# Designing an antibody against a SmpA/OmlA family protein

The target is a SmpA/OmlA family protein from Cesiribacter andamanensis, and the sequence used may cover just one domain.

Target sequence: MSMRLLPILMLLLTGCSAEQDIQAWGRQYRQQQDYQSLKQVVARFPAGADTAYLSRLLGDPINMGFDYHYLVDSTGPDGCPVGAVFHISPEGTIDHWWLDQICE

The site consists mostly of loops, with a little strand surface, and mixes hydrophobic, polar and acidic side chains. The binder is an antibody Fv, with each chain numbered sequentially along its sequence.

Starting design: VH: QVQLQQSDAELVKPGASVKISCKASGYNIIKSYIHWVKQKPEQGLEWIGYIVALFGFTKYNEKFKGKATLTADKSSSTAYMQLNSLTSEDSAVYFCKMYVGDYWGQGTTLTVSS VL: DIVMTQSQKFMSTSLGNRVSVTCKASQNIRKALAWFQQKPGQSPKTLIYSASKRESGVPDRFTGSGSGTDFTLTINNVQSEDLAEYFCQQMKSAPLTFGGGTKLEIK

Co-folded model of the target and the binder:
Amino acid sequence: MSMRLLPILMLLLTGCSAEQDIQAWGRQYRQQQDYQSLKQVVARFPAGADTAYLSRLLGDPINMGFDYHYLVDSTGPDGCPVGAVFHISPEGTIDHWWLDQICE
Amino acid sequence: QVQLQQSDAELVKPGASVKISCKASGYNIIKSYIHWVKQKPEQGLEWIGYIVALFGFTKYNEKFKGKATLTADKSSSTAYMQLNSLTSEDSAVYFCKMYVGDYWGQGTTLTVSS
Amino acid sequence: DIVMTQSQKFMSTSLGNRVSVTCKASQNIRKALAWFQQKPGQSPKTLIYSASKRESGVPDRFTGSGSGTDFTLTINNVQSEDLAEYFCQQMKSAPLTFGGGTKLEIK
């Protein structure tokens, strides 16, 4: 697989923006609920996205009202579930998000 | 539209076990934190623990470890709490609660009497 | 464990008055506090979450305030249907402890 074969193909794979990359990782999370895909989504998550975008990307959440939680099948050092938390502003946009154990 | 329906009141003898059910309708219980709460008359509310059916995660109040066991049945959208080795101190109303929103079960009265 | 203290067990008021129910945490819980109302013979009902955010369907005469260790539920223009017991609960760390409750009587 040569980087020199097709400049146009390379643009389609790498230059198709962070949005396409996040869609691929989101699809993997919806299928596997694995830590790596969730980490990649959290790292790439766009500012100003709403809950509809998030749900399309990662699927149905654990809906906390003020947060959405997306878990993986592991626990952290304190025995708490590991997952991503997405905080929902009063306007319905995601304003804060992180991946860690959830000990609330 | 979301409702948590709990099983009927129980009258049992000391030493027995009971299993209280909490069935959700109008929402997917599998992707929820289902909490259990104990209320004795004039003693307020005690948090027992929660279950997340998705992966079977549980968290218990240490006071209830060994007393309560939380389980869930994904196919029926039902959470369960089993209480073991019952004594009169276990006589109370028990509620299930979905953490999001204002969704409480109607309560299940447990009376432990000799 | 985080101890939640409601120092007033009983309060009595008249229709239309303003009352304040207080709740104190034994350590900083930021805004991880909920308020519940329980009428006699009923399940509890969520009023306030995140210290100050009103649950859907709750009248705006119920307001929550505070952060850290000191929290207040204020009921403006008290109505007859506000006859109930009010509990706080901290949501910061397990065990998720409740306050002892405050019974509101309306003359």

At the start, heavy-chain Tyr33, Tyr99 and Val100 gather around target Met64, heavy-chain Phe55 and Phe57 cover the region around target Leu71, and heavy-chain Lys31 meets target Asp60. Light-chain Tyr49 rests on target Phe66.

All structures and binding changes here come from a model's predictions, not from measurements. Each design is built from, and compared with, the best so far, called the working design.

## Design 1: heavy-chain S32E and Y50F

Problem: Does the variant with heavy-chain S32E and Y50F outperform the working design at binding?

Solution: No, it is predicted to do far worse. Ser32 in CDR-H1 only grazes target Ile62, and Tyr50 in CDR-H2 grazes target Pro81. The variant cannot be placed reliably on the target. A new charge near a hydrophobic residue or the missing hydroxyl could be responsible, but these light contacts do not settle it.

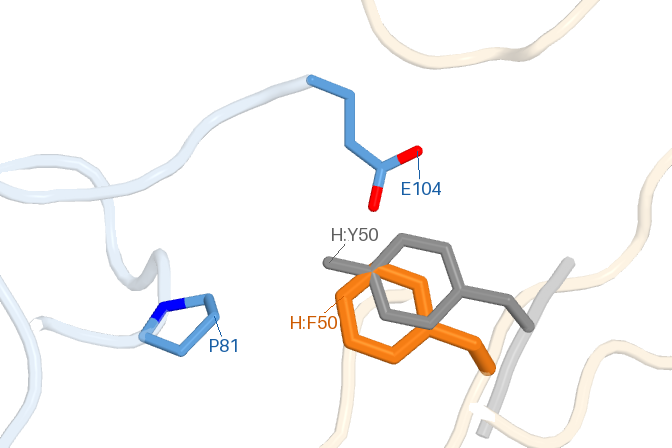
Heavy-chain Y50F near target Pro81 and Glu104, with the old side chain gray, the new one orange and target residues blue. In every panel, a dashed line is a polar contact in that particular model; the text follows the consensus of the predictions, so the two can differ.

## Design 2: heavy-chain Y33S and Y99R, light-chain S93N

Problem: Estimate whether heavy-chain Y33S and Y99R with light-chain S93N improve, impair or maintain binding.

Solution: They likely impair it severely. Tyr33 in CDR-H1 packs against target Ile62, Met64 and His69 and hydrogen-bonds to His69. Tyr99 in CDR-H3 also lies on Met64, while Ser93 in CDR-L3 just brushes target Cys103. No dependable complex emerges. Stripping aromatic rings from a hydrophobic patch is a plausible cause, though no substitution is isolated.

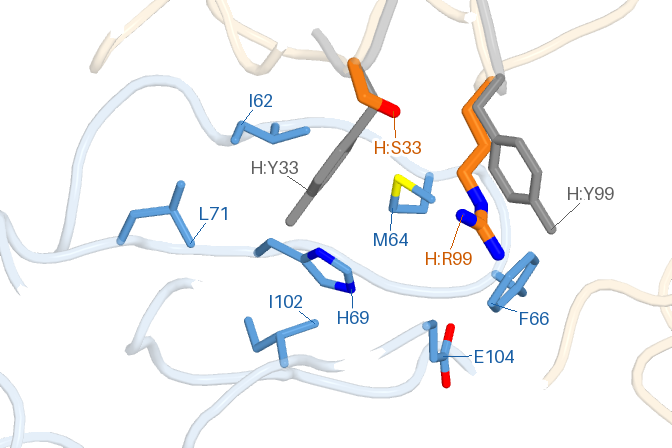
Heavy-chain Y99R and Y33S, overlaid on the earlier pose, near target Ile62, Met64, Phe66 and His69.

## Design 3: heavy-chain Y99W

Problem: What happens to binding when the binder carries heavy-chain Y99W?

Solution: It probably deteriorates sharply. Tyr99 sits against target Met64, and with tryptophan there the binding position becomes uncertain. Both residues are aromatic, so the larger double ring may simply not fit.

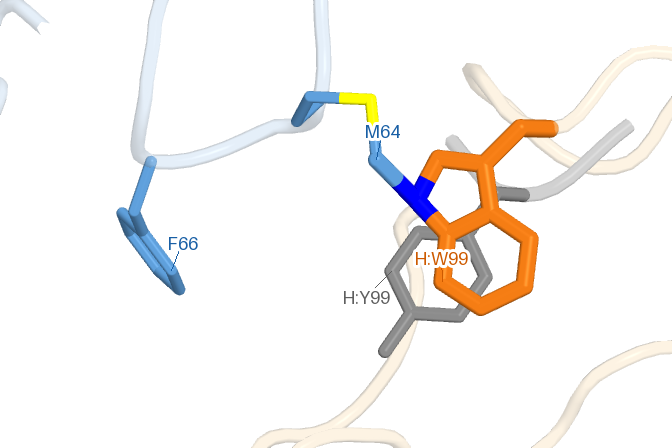
Heavy-chain Y99W near target Met64 and Phe66.

## Design 4: heavy-chain K31F

Problem: You need a binder at least as good as the working design. Does heavy-chain K31F clear that bar?

Solution: Yes, it is predicted to roughly match it, though without a gain it is not adopted. Lys31 in CDR-H1 packs against target Asp60 and hydrogen-bonds to its backbone. Phenylalanine keeps only the packing, which suggests that neither the bond nor the positive charge is essential.

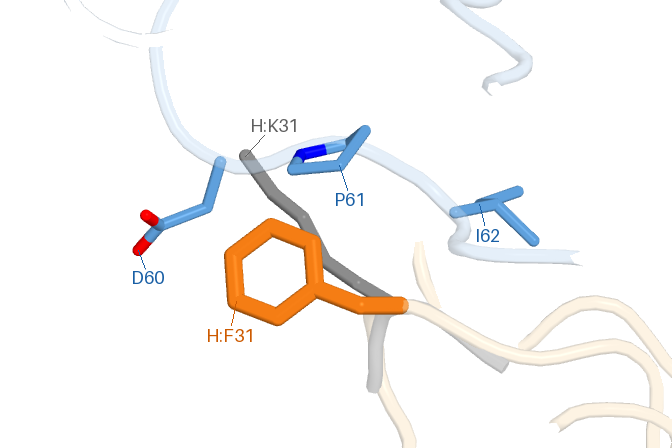
Heavy-chain K31F beside target Asp60, Pro61 and Ile62.

## Design 5: heavy-chain Y27V, Y33W and L54F

Problem: Does combining heavy-chain Y27V, Y33W and L54F outperform the working design?

Solution: No, predicted binding is much poorer. Tyr27 in CDR-H1 has no consistent target contact, and Leu54 in CDR-H2 only skims target Gln33. The model finds no convincing pose for the variant. Y33W is the natural suspect, since it changes the ring that fits against target Ile62, Met64 and His69, but the others may contribute.

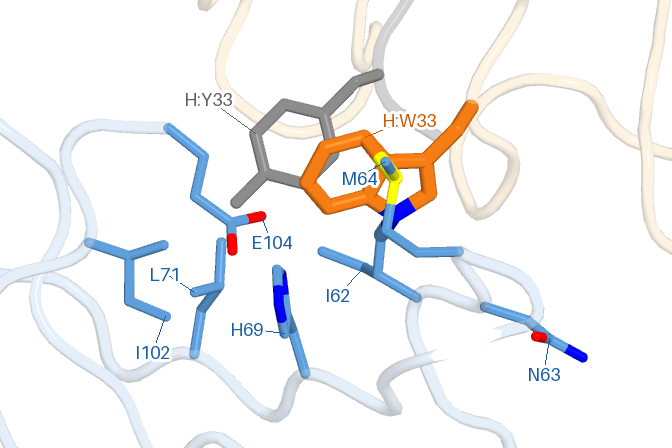
Heavy-chain Y33W near target Ile62, Met64, His69 and Leu71.

## Design 6: heavy-chain Y33D and V100F

Problem: Are heavy-chain Y33D and V100F likely to improve, impair or maintain binding?

Solution: They likely impair it greatly, leaving no trustworthy pose. Aspartate replaces the ring of Tyr33 with a short, charged group beside hydrophobic target Ile62 and Met64. Phenylalanine adds bulk where Val100, in CDR-H3, already meets target Asn63 and Met64. Either lost packing or crowding could explain the result.

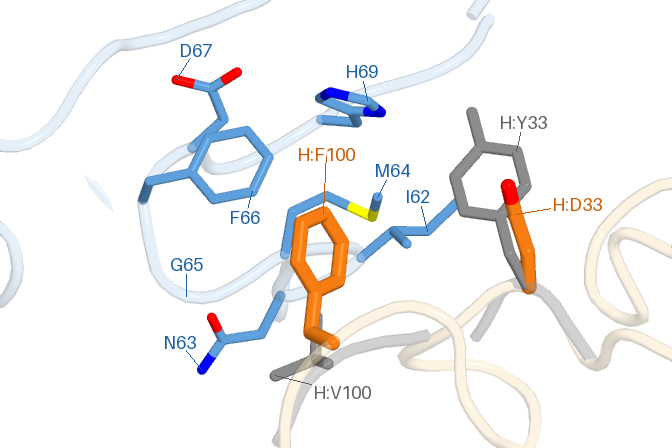
Heavy-chain V100F and Y33D, overlaid on the earlier pose, near target Ile62, Asn63, Met64 and His69.

## Design 7: heavy-chain K31R and Y99F

Problem: What happens to binding with heavy-chain K31R and Y99F?

Solution: It probably stays level, and the working design is unchanged. Arg31 still lies against target Asp60, without the lysine's backbone hydrogen bond. Phe99 keeps the tyrosine's contact with target Met64. Taken with Y99W, this suggests that ring size matters more at position 99 than the hydroxyl.

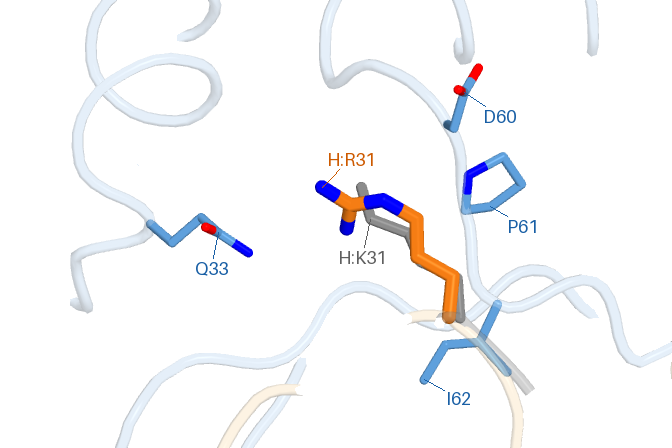
Heavy-chain K31R near target Gln33, Asp60, Pro61 and Ile62.

## Design 8: heavy-chain Y50W and V52P

Problem: Is the variant with heavy-chain Y50W and V52P at least as good as the working design?

Solution: No, it is predicted to fall far short. In CDR-H2, Tyr50 lightly touches target Pro81, and Val52 lightly touches target Ile62 and Leu71. The variant has no reliable placement. Tryptophan adds bulk and proline restricts the backbone, so either might distort a loop that also carries Phe55 and Phe57.

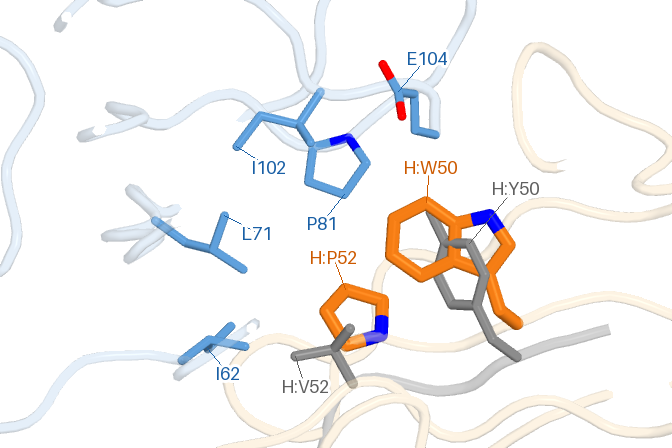
Heavy-chain Y50W and V52P near target Ile62, Leu71 and Pro81.

## Design 9: heavy-chain F57I, light-chain K92R

Problem: Does pairing heavy-chain F57I with light-chain K92R outperform the working design?

Solution: Yes, it is predicted to bind better and becomes the working design. Phe57 spreads over target Leu71, Asp73, Ser74, Thr75 and Pro81. The smaller isoleucine keeps only Pro81, against which heavy-chain Tyr50 now also packs. In CDR-L3, Lys92 merely brushes target Cys103 and Glu104, whereas arginine forms a salt bridge with Glu104. Its broad, positively charged tip suits a carboxylate, but the gain belongs to the pair.

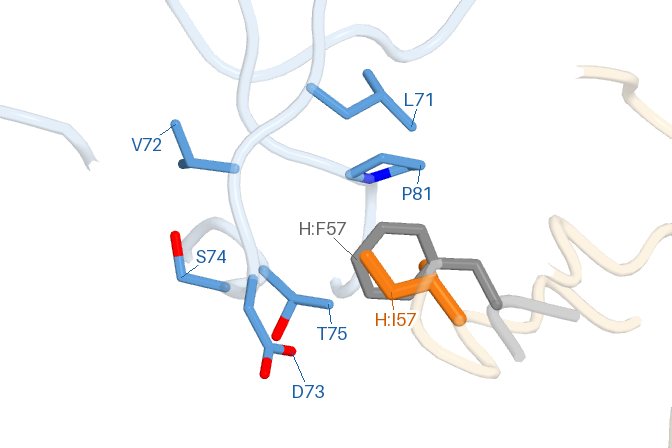
Heavy-chain F57I near target Leu71, Asp73, Ser74, Thr75 and Pro81.

## Design 10: heavy-chain I30A and G101M

Problem: Estimate whether heavy-chain I30A and G101M improve, impair or maintain binding.

Solution: They likely maintain it, and neither is kept from this design. Position 30 in CDR-H1 and position 101 in CDR-H3 make no lasting target contact before or after, which may be why the size changes are tolerated.

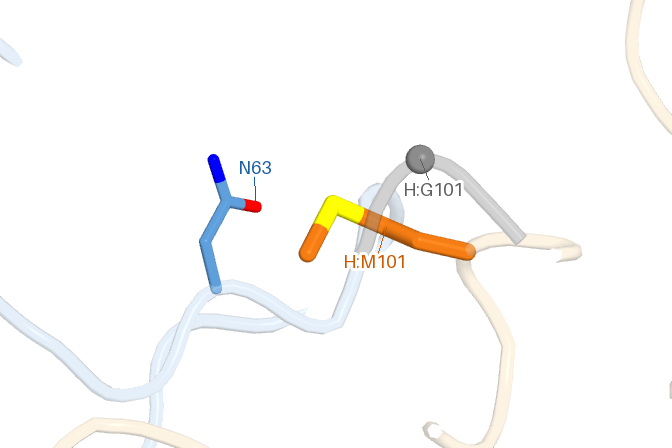
Heavy-chain G101M near target Asn63.

## Design 11: heavy-chain Y33D and F55Y

Problem: What happens to binding when the binder carries heavy-chain Y33D and F55Y?

Solution: It probably deteriorates badly, and the pose becomes uncertain. Tyr33 normally covers target Ile62 and Met64 and hydrogen-bonds to His69. Phe55 lies across target Gln33, Leu71, Val72 and Asp73, where an added hydroxyl needs room and a polar partner. Every replacement of Tyr33 so far accompanies a large predicted loss, though always alongside other substitutions.

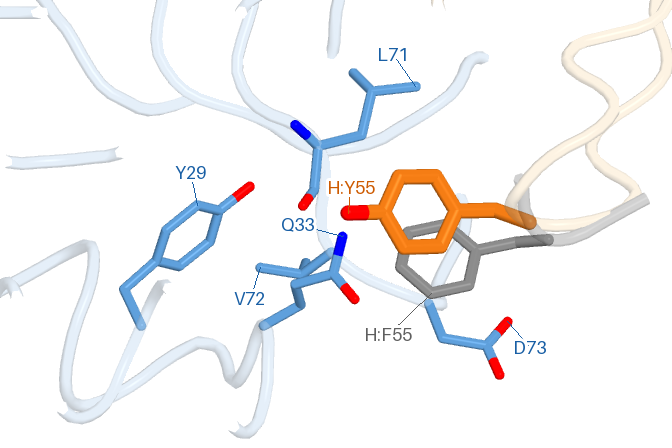
Heavy-chain F55Y, overlaid on the earlier pose, near target Tyr29, Gln33, Leu71, Val72 and Asp73.

## Design 12: heavy-chain Y99D

Problem: Does heavy-chain Y99D at least match the working design?

Solution: No, it is expected to fall a long way short. The tyrosine's contact with target Met64 gives way to a complex the model cannot settle. A short carboxylate is a poor partner for methionine, supporting the inference that this position needs a ring of phenylalanine's size.

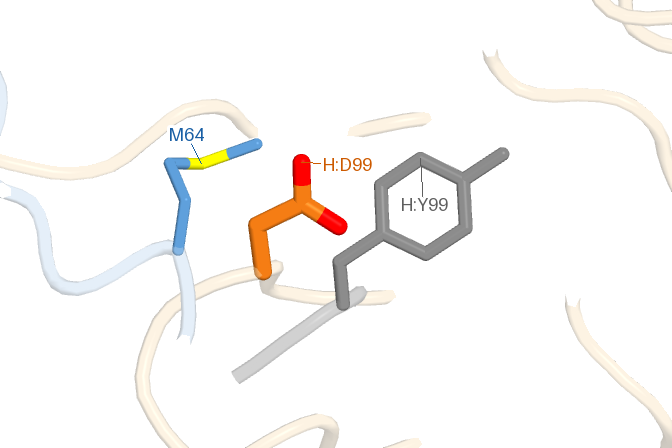
Heavy-chain Y99D near target Met64.

## Design 13: heavy-chain I30A and I34M

Problem: Does the variant with heavy-chain I30A and I34M outperform the working design?

Solution: Yes, predicted binding improves, and both substitutions carry forward. Neither CDR-H1 position touches the target consistently before or after, so contacts do not explain the gain. Met34 might adjust the support for neighboring Tyr33, but it is not tested alone.

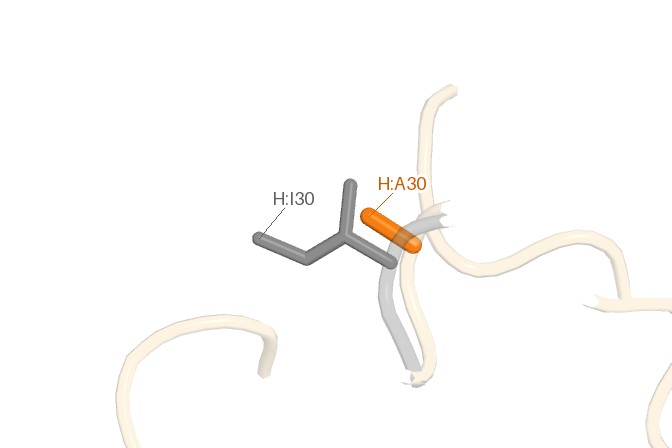
Heavy-chain I30A, with no target residue close enough to draw.

## Design 14: heavy-chain L54K

Problem: Is heavy-chain L54K likely to improve, impair or maintain binding?

Solution: It likely impairs binding severely. Leu54 only skims target Gln33, yet lysine leaves the binder without a credible pose. So slight a contact does not explain the loss, although a long, positive side chain may be hard to accommodate beside Phe55.

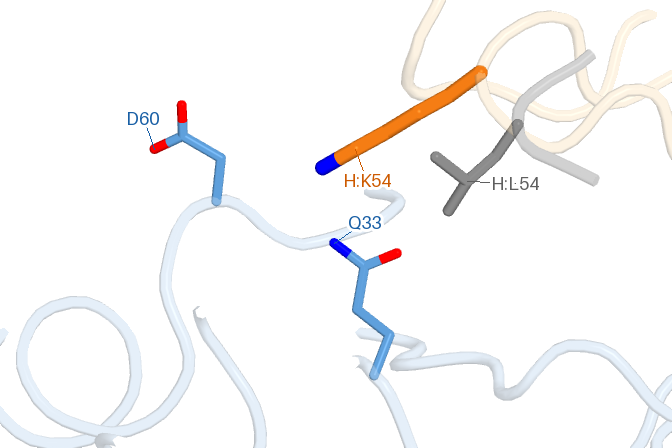
Heavy-chain L54K near target Gln33 and Asp60.

## Design 15: light-chain L96F

Problem: What happens to binding with light-chain L96F?

Solution: It probably improves, and Phe96 joins the working design. Leu96 in CDR-L3 makes no regular target contact, while phenylalanine just reaches target Cys103. The larger ring may fill space at the interface or steady the loop, since the new contact itself is faint.

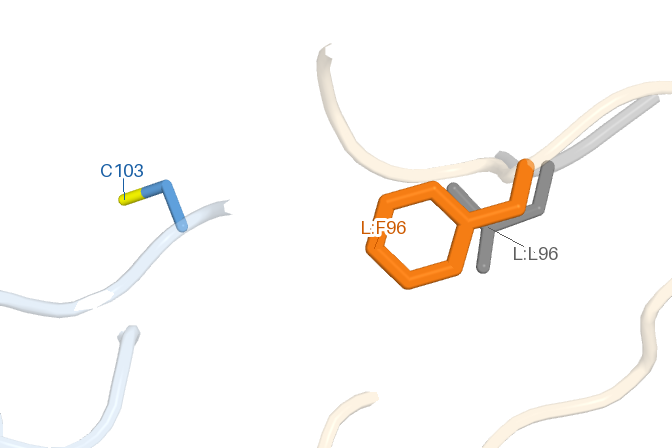
Light-chain L96F near target Cys103.

## Design 16: heavy-chain F55Y and V100R

Problem: You need at least the working design's binding. Do heavy-chain F55Y and V100R clear that bar?

Solution: No, they are predicted to fall far below it, and the binder shifts on the target. Tyr55 hydrogen-bonds to target Tyr29 and the Leu71 backbone, keeping its packing with Gln33 and Leu71 but trading Val72 and Asp73 for Ile62 and Tyr70. Where Val100 packs against target Asn63, arginine hydrogen-bonds to that residue's backbone.

Elsewhere, heavy-chain Lys31 swaps its backbone bond for a salt bridge with target Asp60, and heavy-chain Tyr50 bonds to the target Gly79 backbone. Heavy-chain Tyr33 moves its packing from target His69 to Pro81, which heavy-chain Ile57 leaves. The new polar bonds apparently cannot make up for the altered fit.

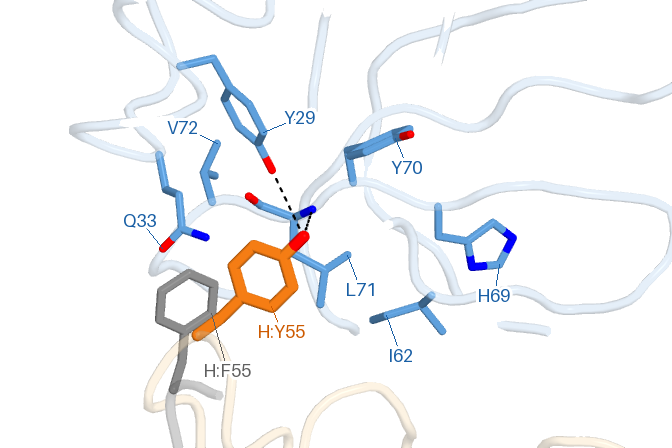
Heavy-chain F55Y near target Tyr29, Gln33, Ile62, Tyr70 and Leu71.

## Design 17: heavy-chain L54D, I57L and V100G

Problem: Does combining heavy-chain L54D, I57L and V100G outperform the working design?

Solution: Yes, it is predicted to bind better, and all three are kept. Asp54, like leucine, only grazes target Gln33. Leu57 lies against target Ser74 and Thr75, where isoleucine meets Pro81. Gly100 gives up the valine's packing with target Asn63 and just brushes Met64.

Heavy-chain Tyr27 gains a hydrogen bond to the target Asn63 backbone, heavy-chain Lys31 reaches target Ile62, and heavy-chain Tyr33 reaches target Leu71. Tyr33 loses its packing with target His69, while heavy-chain Lys31 and Lys59 lose bonds to the backbones of target Asp60 and Asp78, respectively. Removing bulk at position 100 may let CDR-H1 settle closer, but no substitution can be credited alone.

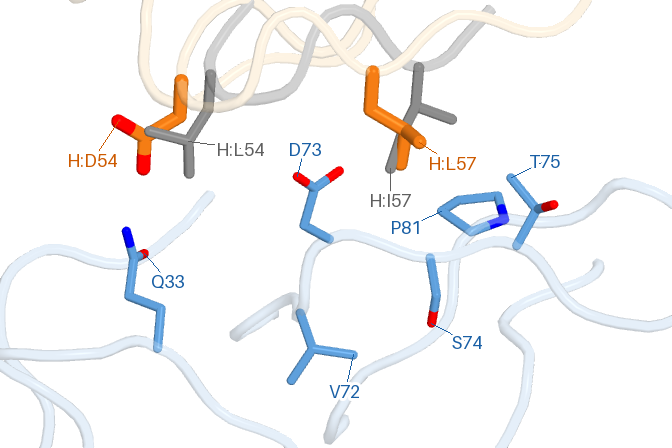
Heavy-chain I57L and L54D near target Gln33, Ser74, Thr75 and Pro81.

## The resulting design

Design 17 is the best overall, with a confidently modelled interface and far better predicted binding than the start. It carries heavy-chain I30A, I34M, L54D, F57L and V100G, and light-chain K92R and L96F.

Final design: VH: QVQLQQSDAELVKPGASVKISCKASGYNIAKSYMHWVKQKPEQGLEWIGYIVADFGLTKYNEKFKGKATLTADKSSSTAYMQLNSLTSEDSAVYFCKMYGGDYWGQGTTLTVSS VL: DIVMTQSQKFMSTSLGNRVSVTCKASQNIRKALAWFQQKPGQSPKTLIYSASKRESGVPDRFTGSGSGTDFTLTINNVQSEDLAEYFCQQMRSAPFTFGGGTKLEIK

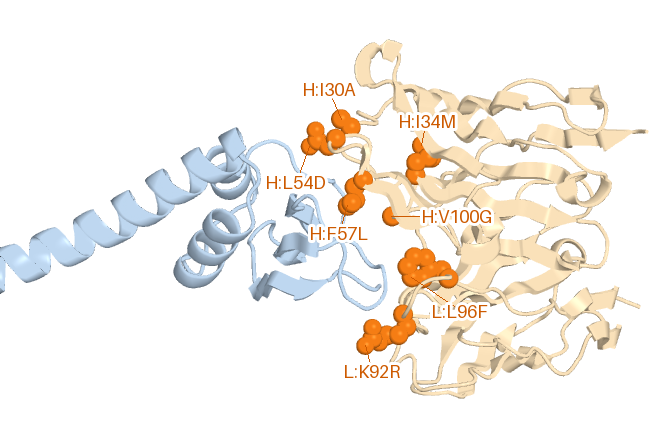
The final complex, with the target pale blue, the binder pale orange and side chains that differ from the start as orange spheres.

## What this target wants from a binder

The predictions favor an aromatic center. Heavy-chain Tyr33 covers target Ile62, Met64, Leu71 and Pro81 and hydrogen-bonds to His69, while heavy-chain Phe55 spans target Gln33 and Leu71 through Asp73. Heavy-chain Tyr50 packs against target Pro81 and bonds to the Gly79 backbone, and light-chain Tyr49 covers target Phe66. Heavy-chain position 99 appears to need tyrosine or phenylalanine, even though it is not a main contact in the final complex.

Around this center, the favored heavy chain has leucine at 57 and small residues at 54 and 100, with more freedom at 31. The light chain supplies polar partners for an acidic loop. In the final model, Arg92 forms its salt bridge with target Asp78, to which Ser93 and the Ala94 backbone also hydrogen-bond. Light-chain Phe96 packs against target Cys80, and light-chain Met91 against target Glu104.

The clearest heavy-chain substitutions to avoid are Y99W, Y99D and L54K, each predicted to be very damaging alone. Replacing heavy-chain Tyr33, Tyr50 or Phe55, or enlarging position 100, also looks risky, although that evidence comes only from combinations.